# Changes to a nanobody against a putative bacterial oxidoreductase

An aspartate sits in a loop of the target, a putative bacterial oxidoreductase, just ahead of a helix bearing both acidic and basic side chains.

Target sequence: MADPDPFRPLAGRRALVTGASSGIGRAIAEILAGAGAAVVVSARRAERLETVVSGIEAAGGIAHAAPADAADNAAVDALWTTATAALGGLPDLVVANAGRGLQGGVLSSDEAAWEEMTRLNVLGAMHLMRVAAEALRAVHDGPSDDVPRDLFVIGSVVGTNVSPFSGVYGATKFAVEAAAEALRREVGKSGVRVTTIKPGIVASEFQEVAGYDHENFGQVIEKFGAMLDPEDVARCIRFVASQPANVHVNTLTVRPVGQDYP

Starting nanobody sequence: QVQLQESGGGLVQPGGSLTLSCAASGYPMGFYVMGWFRQAPGKENEGVAAISYSGRRKTYADSVKGRFTISRDNAKDTVYLRMNSLKPEDTAIYYCASGNYFSLPSPDYDYWGQGTQVTVSS

Backbone model:
Amino acid sequence: MADPDPFRPLAGRRALVTGASSGIGRAIAEILAGAGAAVVVSARRAERLETVVSGIEAAGGIAHAAPADAADNAAVDALWTTATAALGGLPDLVVANAGRGLQGGVLSSDEAAWEEMTRLNVLGAMHLMRVAAEALRAVHDGPSDDVPRDLFVIGSVVGTNVSPFSGVYGATKFAVEAAAEALRREVGKSGVRVTTIKPGIVASEFQEVAGYDHENFGQVIEKFGAMLDPEDVARCIRFVASQPANVHVNTLTVRPVGQDYP
Amino acid sequence: QVQLQESGGGLVQPGGSLTLSCAASGYPMGFYVMGWFRQAPGKENEGVAAISYSGRRKTYADSVKGRFTISRDNAKDTVYLRMNSLKPEDTAIYYCASGNYFSLPSPDYDYWGQGTQVTVSS
Repeated sequence: MADPDPFRPLAGRRALVTGASSGIGRAIAEILAGAGAAVVVSARRAERLETVVSGIEAAGGIAHAAPADAADNAAVDALWTTATAALGGLPDLVVANAGRGLQGGVLSSDEAAWEEMTRLNVLGAMHLMRVAAEALRAVHDGPSDDVPRDLFVIGSVVGTNVSPFSGVYGATKFAVEAAAEALRREVGKSGVRVTTIKPGIVASEFQEVAGYDHENFGQVIEKFGAMLDPEDVARCIRFVASQPANVHVNTLTVRPVGQDYP
Repeated sequence: QVQLQESGGGLVQPGGSLTLSCAASGYPMGFYVMGWFRQAPGKENEGVAAISYSGRRKTYADSVKGRFTISRDNAKDTVYLRMNSLKPEDTAIYYCASGNYFSLPSPDYDYWGQGTQVTVSS
């Protein structure tokens, strides 16, 4: 068997990335495609996905757009079918990244947004995790099967540490991370690696989660230093997915070096 | 709302240097990828340089690599383009732009400045 190409460590992988039209999700799709995976990119806005696909193809990668509302379970079922057809096989590298932020705690946040956020960040993500895990565990061929099969959940440092500024958003991250850990234990013996990635402050995501104005942003930079770029998170996923099938980095926290809390 | 204002343009000899500045207001610039674009008479808008949120990633058009340097100072909400070894081909209106994703092509940029003229002639 020929050795893997070190510059395309994910050659032959079939990836599905939700929330892929911008930010972390777009960076993940681009890095996975650059590493040799064929990638289905999904988000609600079809026209934004066309830009992502065109960029990947211009760089020599393989990508397909599949618009879907990740909060709608029927849309996620259809997305799985569409992605499987486009990739010529089951997506074996799934990234549950679709989500939204919300500033504020229990007393201060916009309660009208709670249901939509919880449905997207928790219920929609759990449904995707279920669909992917059931399909991937069903094709596992016993203890000698060395095919890597990955499900990534994009969590947050505020899914482990209570945020003083986005506590209700943080509650949804606690919930989805707990579900990912439960699923990891359910399907690990069936050859499915369920990995939680916990980013700290990422520039493209910060204002939606925290709602910081100009003064608060300046104070954050002074206190913590530079925020992460989306590509910093995406490289972590490439690293974890590139491990031999038996090797599982099941949780990875990635922060700006100056961010001590959360 | 983001507002962008370029400055530092002008007339310069071939081989000379200029530094363009772009001041951002309305939102903290650290929320945005920043880019410089240019449009010569009769030509399409061309991406010149882009810089990531943190400033750690930079990319340049092939035509300016090694001559132009993009930088940013998020504390001052300002992005810069230092242009050395200027050529007549660099004559254009230069625009600062902000967007949400690190890339060079213009479709990824949502907010644009008014532009500043750079003219390179003997």

All structures and binding effects described here were computed, and none was measured experimentally. The starting nanobody could not be placed reliably on the target. Every change lay in its binding loops, CDR1, CDR2 and CDR3.

## Phenylalanine 31 to methionine, tyrosine 53 to valine, phenylalanine 102 to tyrosine

The first candidate replaced one aromatic residue in each loop, none with established contacts. Predicted binding was reduced. Its placement remained uncertain, so contacts could not explain the result, and the starting design was retained.

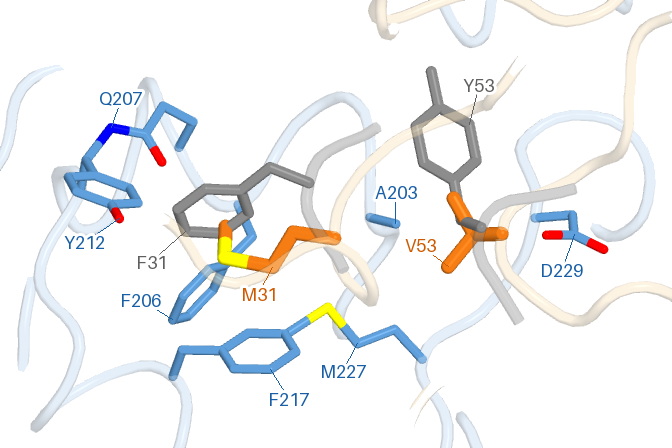
Binder Met31 and Val53 near target Phe206, Phe217 and Asp229, with old side chains gray, new ones orange and target residues blue. Only one of the repeated predictions is pictured each time, with dashes for its possible hydrogen bonds; a bond that most other predictions lack is treated as absent in the text.

## Arginine 56 to asparagine, arginine 57 to tyrosine, tyrosine 101 to phenylalanine

The two CDR2 arginines and the CDR3 tyrosine likewise had no defined partners. With all three replaced, predicted binding was greatly improved, giving a new best design so far.

Tyr57 lay against target Asp229, Glu231, Asp232 and Arg235, hydrogen bonding to Asp232. Phe101 rested on the target helix at Arg26, Ala27 and Glu30, while Asn56 only grazed Asp229. Both rings probably helped seat the nanobody, although no change could be credited individually.

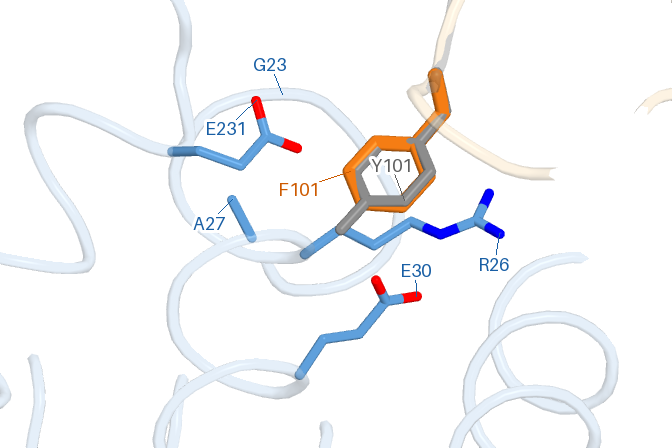
Binder tyrosine 101 to phenylalanine, beside target Arg26, Ala27 and Glu30.

## Phenylalanine 31 to asparagine

Phe31 of CDR1 nestled among target Phe206, Gln207, Tyr212 and Phe217. Asparagine here was computed to be strongly unfavorable and was discarded. No dependable complex emerged, probably because a small polar amide could not replace a ring in this aromatic patch.

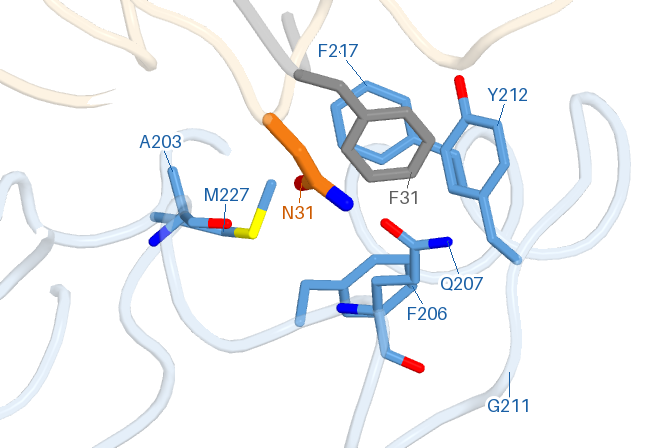
Binder phenylalanine 31 to asparagine, among target Phe206, Tyr212 and Phe217.

## Serine 54 to lysine

Binder Ser54, in CDR2, made backbone and side-chain hydrogen bonds to target Asp229. The lysine candidate was predicted to bind far more weakly and was dropped. Its placement was unresolved. Despite its complementary charge, lysine was probably too long to reproduce serine's close fit.

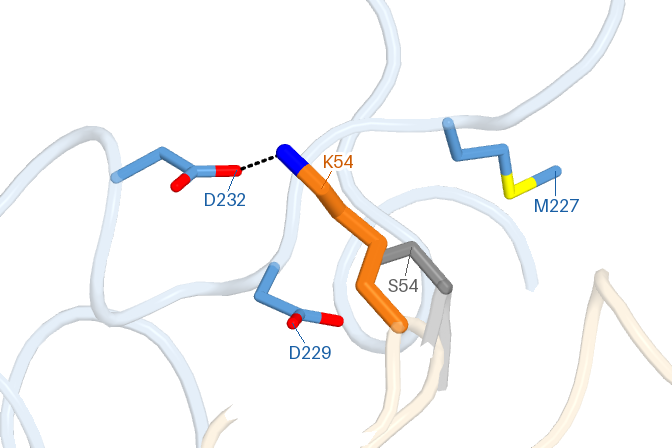
Binder serine 54 to lysine, near target Asp229 and Asp232.

## Glycine 26 to aspartate, tyrosine 57 to glutamate

Gly26 of CDR1 brushed target His214, while Tyr57 covered the charged patch around target Asp232. The paired changes were predicted to destabilize the complex severely and were rejected. No reliable arrangement remained. Repulsion between Glu57 and the target's carboxylates was plausible, but Asp26 could also have contributed.

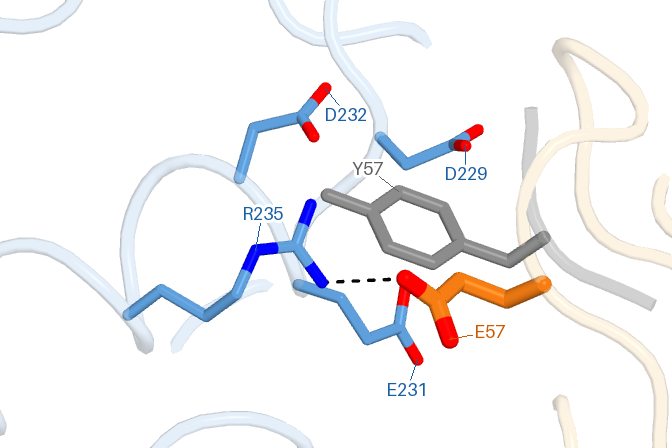
Binder tyrosine 57 to glutamate, near target Asp229, Glu231 and Asp232.

## Tyrosine 57 to asparagine

This candidate changed only Tyr57, which spanned target Asp229, Glu231, Asp232 and Arg235. Predicted binding was sharply reduced, so tyrosine stayed. Asn57 hydrogen bonded to Asp229 and Arg235, and binder Ser52 settled against Asp229. These contacts apparently could not replace the ring's broad packing.

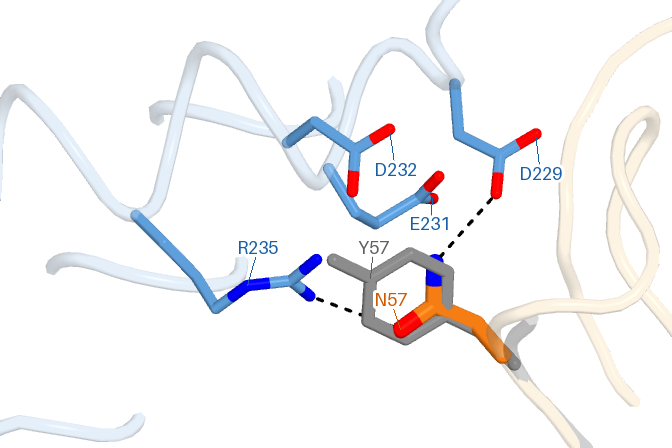
Binder tyrosine 57 to asparagine, beside target Asp229 and Arg235.

## Glycine 30 to alanine, asparagine 100 to aspartate

Gly30 of CDR1 lightly contacted target Ala203 and Phe217, whereas Asn100 of CDR3 had no consistent partner. Together, the changes were computed to be highly unfavorable and were not kept. The candidate could not be positioned with confidence, leaving the cause unclear.

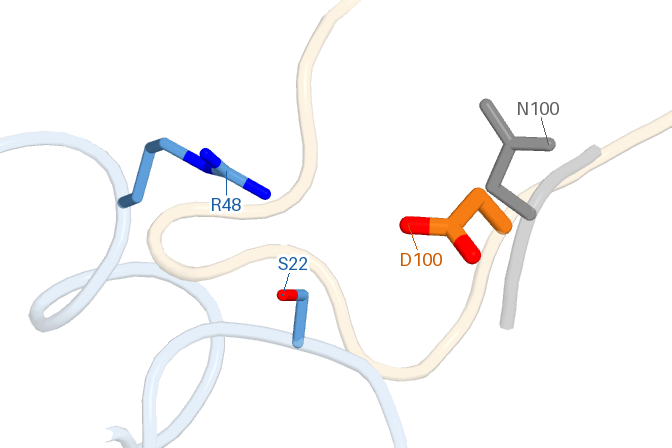
Binder asparagine 100 to aspartate, overlaid on the earlier design's pose near target Ser22 and Arg48.

## Glycine 30 to alanine, tyrosine 53 to isoleucine

Here Ala30 accompanied replacement of Tyr53, a CDR2 residue lying against target Ala203, Ser204 and Pro230. The candidate was predicted to bind much more weakly and was set aside. Ala30 met target Phe217. Ile53 preserved the Ala203 contact and a backbone hydrogen bond to target Asp229, but lost Ser204 and Pro230, suggesting that the ring's reach mattered.

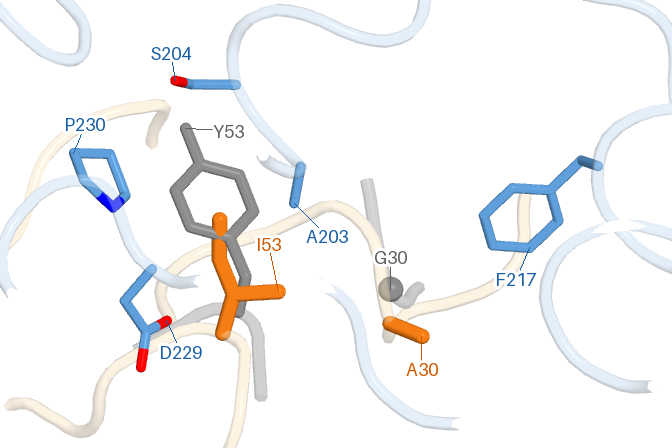
Binder Ala30 and Ile53 near target Ala203, Ser204, Phe217 and Pro230.

## Phenylalanine 31 to isoleucine, tyrosine 57 to arginine, phenylalanine 101 to tyrosine

These rings had occupied the target's aromatic patch, charged patch and Ala27 helix, respectively. Replacing them greatly reduced predicted binding, and all three were retained. The candidate had no trustworthy placement, perhaps because it reversed two earlier changes while also removing the ring at position 31.

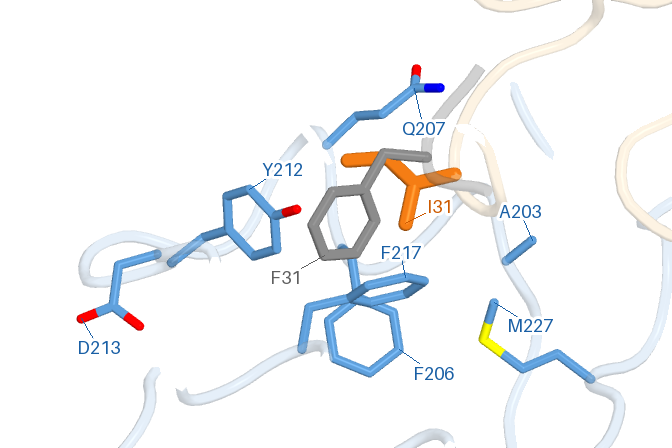
Binder phenylalanine 31 to isoleucine, among target Phe206, Tyr212 and Phe217.

## Proline 105 to methionine

Pro105 of CDR3 made no lasting target contact. Methionine was predicted to stabilize the complex, and this candidate became the best design so far. Met105 skimmed the target's Ser54 and Gly55, and binder Asp108 gained a salt bridge to target Arg26. Removing proline's backbone constraint may have let the loop adjust.

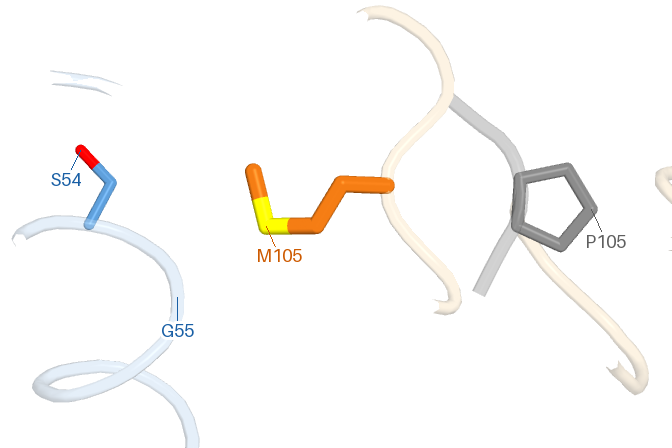
Binder proline 105 to methionine near target Ser54 and Gly55, with the old binder overlaid on the new pose.

## Glycine 30 to alanine, proline 107 to valine

Gly30 now only grazed target Phe217, and Pro107 of CDR3 lacked a regular partner. Predicted binding was improved, and both changes were carried forward.

Ala30 lightly touched target Ala203 and Met227, and Val107 brushed target Thr51. Binder Phe31 gained packing against Met227, while binder Pro28 lost its contact with target His214. Subtle loop adjustments may have helped, though the two effects were not separated. Ala30's earlier setbacks thus probably owed more to its accompanying changes.

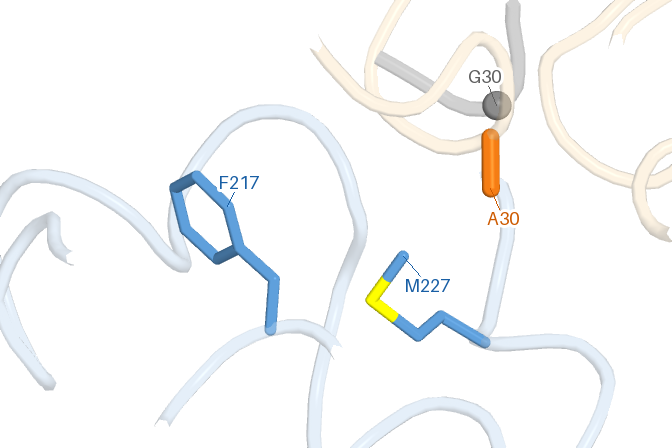
Binder glycine 30 to alanine, beside target Phe217 and Met227.

## Serine 52 to isoleucine, tyrosine 57 to phenylalanine

In CDR2, Ser52 hydrogen bonded to target Asp229, and Tyr57 to target Asp232 and Arg235. This pair of changes was computed to be very unfavorable and was abandoned. No clear binding geometry remained. Losing either hydroxyl, or crowding by isoleucine, could have been responsible.

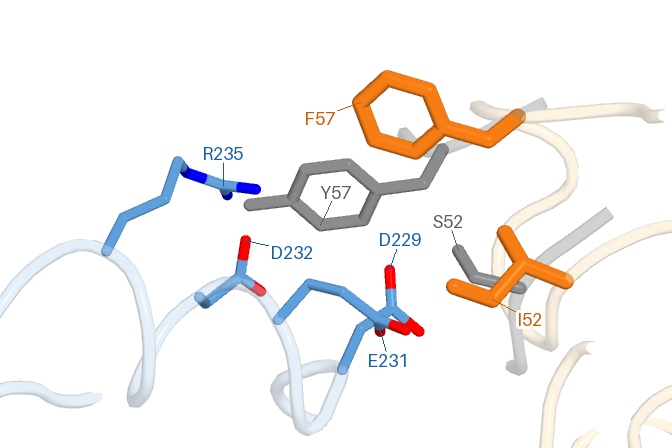
Binder Ile52 and Phe57 near target Asp229, Asp232 and Arg235.

## Tyrosine 57 to arginine

Arginine returned alone in place of Tyr57, which covered the target's charged patch. Predicted binding was greatly reduced, and tyrosine was kept. Arg57 formed a salt bridge with target Glu231 but approached the positive target Arg235, and binder Phe102 lost its Glu231 contact. Repulsion and lost packing probably outweighed the new ion pair.

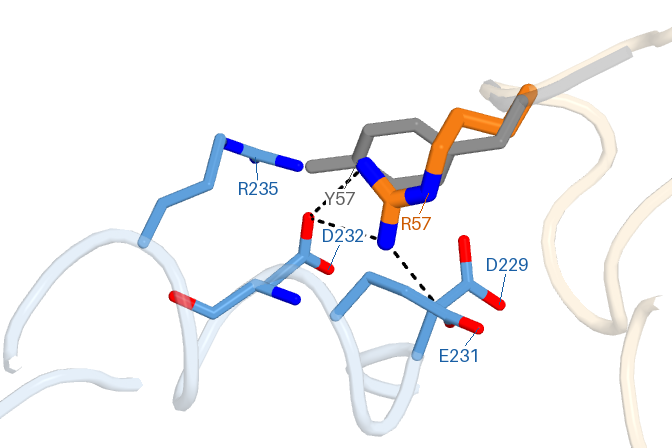
Binder tyrosine 57 to arginine, beside target Glu231 and Arg235.

## Tyrosine 27 to serine, serine 52 to glycine, phenylalanine 101 to tryptophan

Tyr27 of CDR1 hydrogen bonded to target Gln207 and leaned on Tyr212. Ser52 engaged target Asp229, and Phe101 the Ala27 helix. The changes were predicted to destabilize the complex substantially and were not adopted.

Ser27 and Gly52 only brushed target His214 and Asp229, respectively, and binder Phe102 again lost Glu231. Trp101 added contact with target Gly23 and a hydrogen bond to Glu30. The losses probably dominated, leaving tryptophan's own effect unknown.

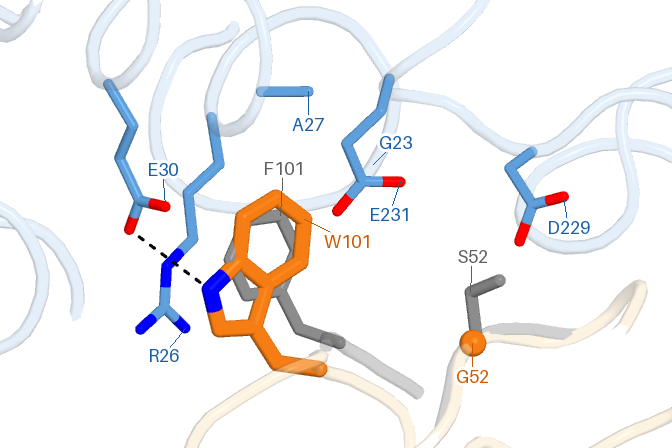
Binder Trp101 and Gly52 near target Arg26, Glu30 and Asp229.

## The resulting design and the target's preferences

The best design overall combined Ala30, Asn56, Tyr57, Phe101, Met105 and Val107. It was predicted to bind far more tightly than the start, through a confidently modelled interface.

Final sequence: QVQLQESGGGLVQPGGSLTLSCAASGYPMAFYVMGWFRQAPGKENEGVAAISYSGNYKTYADSVKGRFTISRDNAKDTVYLRMNSLKPEDTAIYYCASGNFFSLMSVDYDYWGQGTQVTVSS

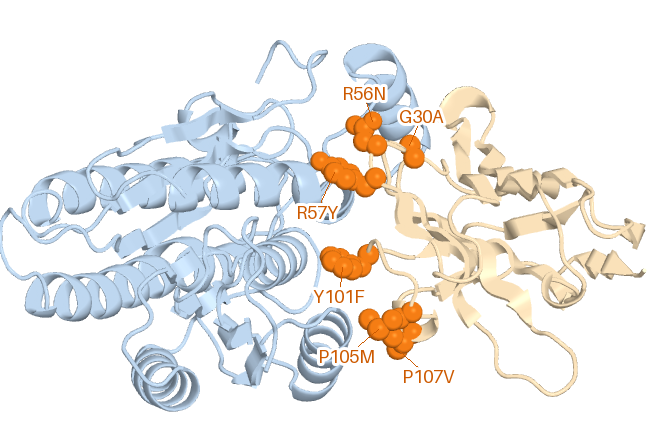
The final complex, with the target pale blue, the binder pale orange and changed side chains as orange spheres.

The predictions favored small hydrogen-bonding serines at binder positions 52 and 54 around target Asp229, with Tyr57 supplying both a ring and a hydroxyl to the adjoining charged helix. They also favored Phe31 against target Phe206, Phe217 and Met227. Binder Tyr27, Tyr53, Phe101 and Phe102 provided further aromatic packing, although none was changed alone. The preferred CDR3 had methionine and valine in place of prolines 105 and 107, with Asp108 paired to target Arg26.

The predictions argued against exchanging the rings at positions 31 and 57 for small polar groups, and against long positive side chains at 54 or 57, even though the facing surface was largely acidic.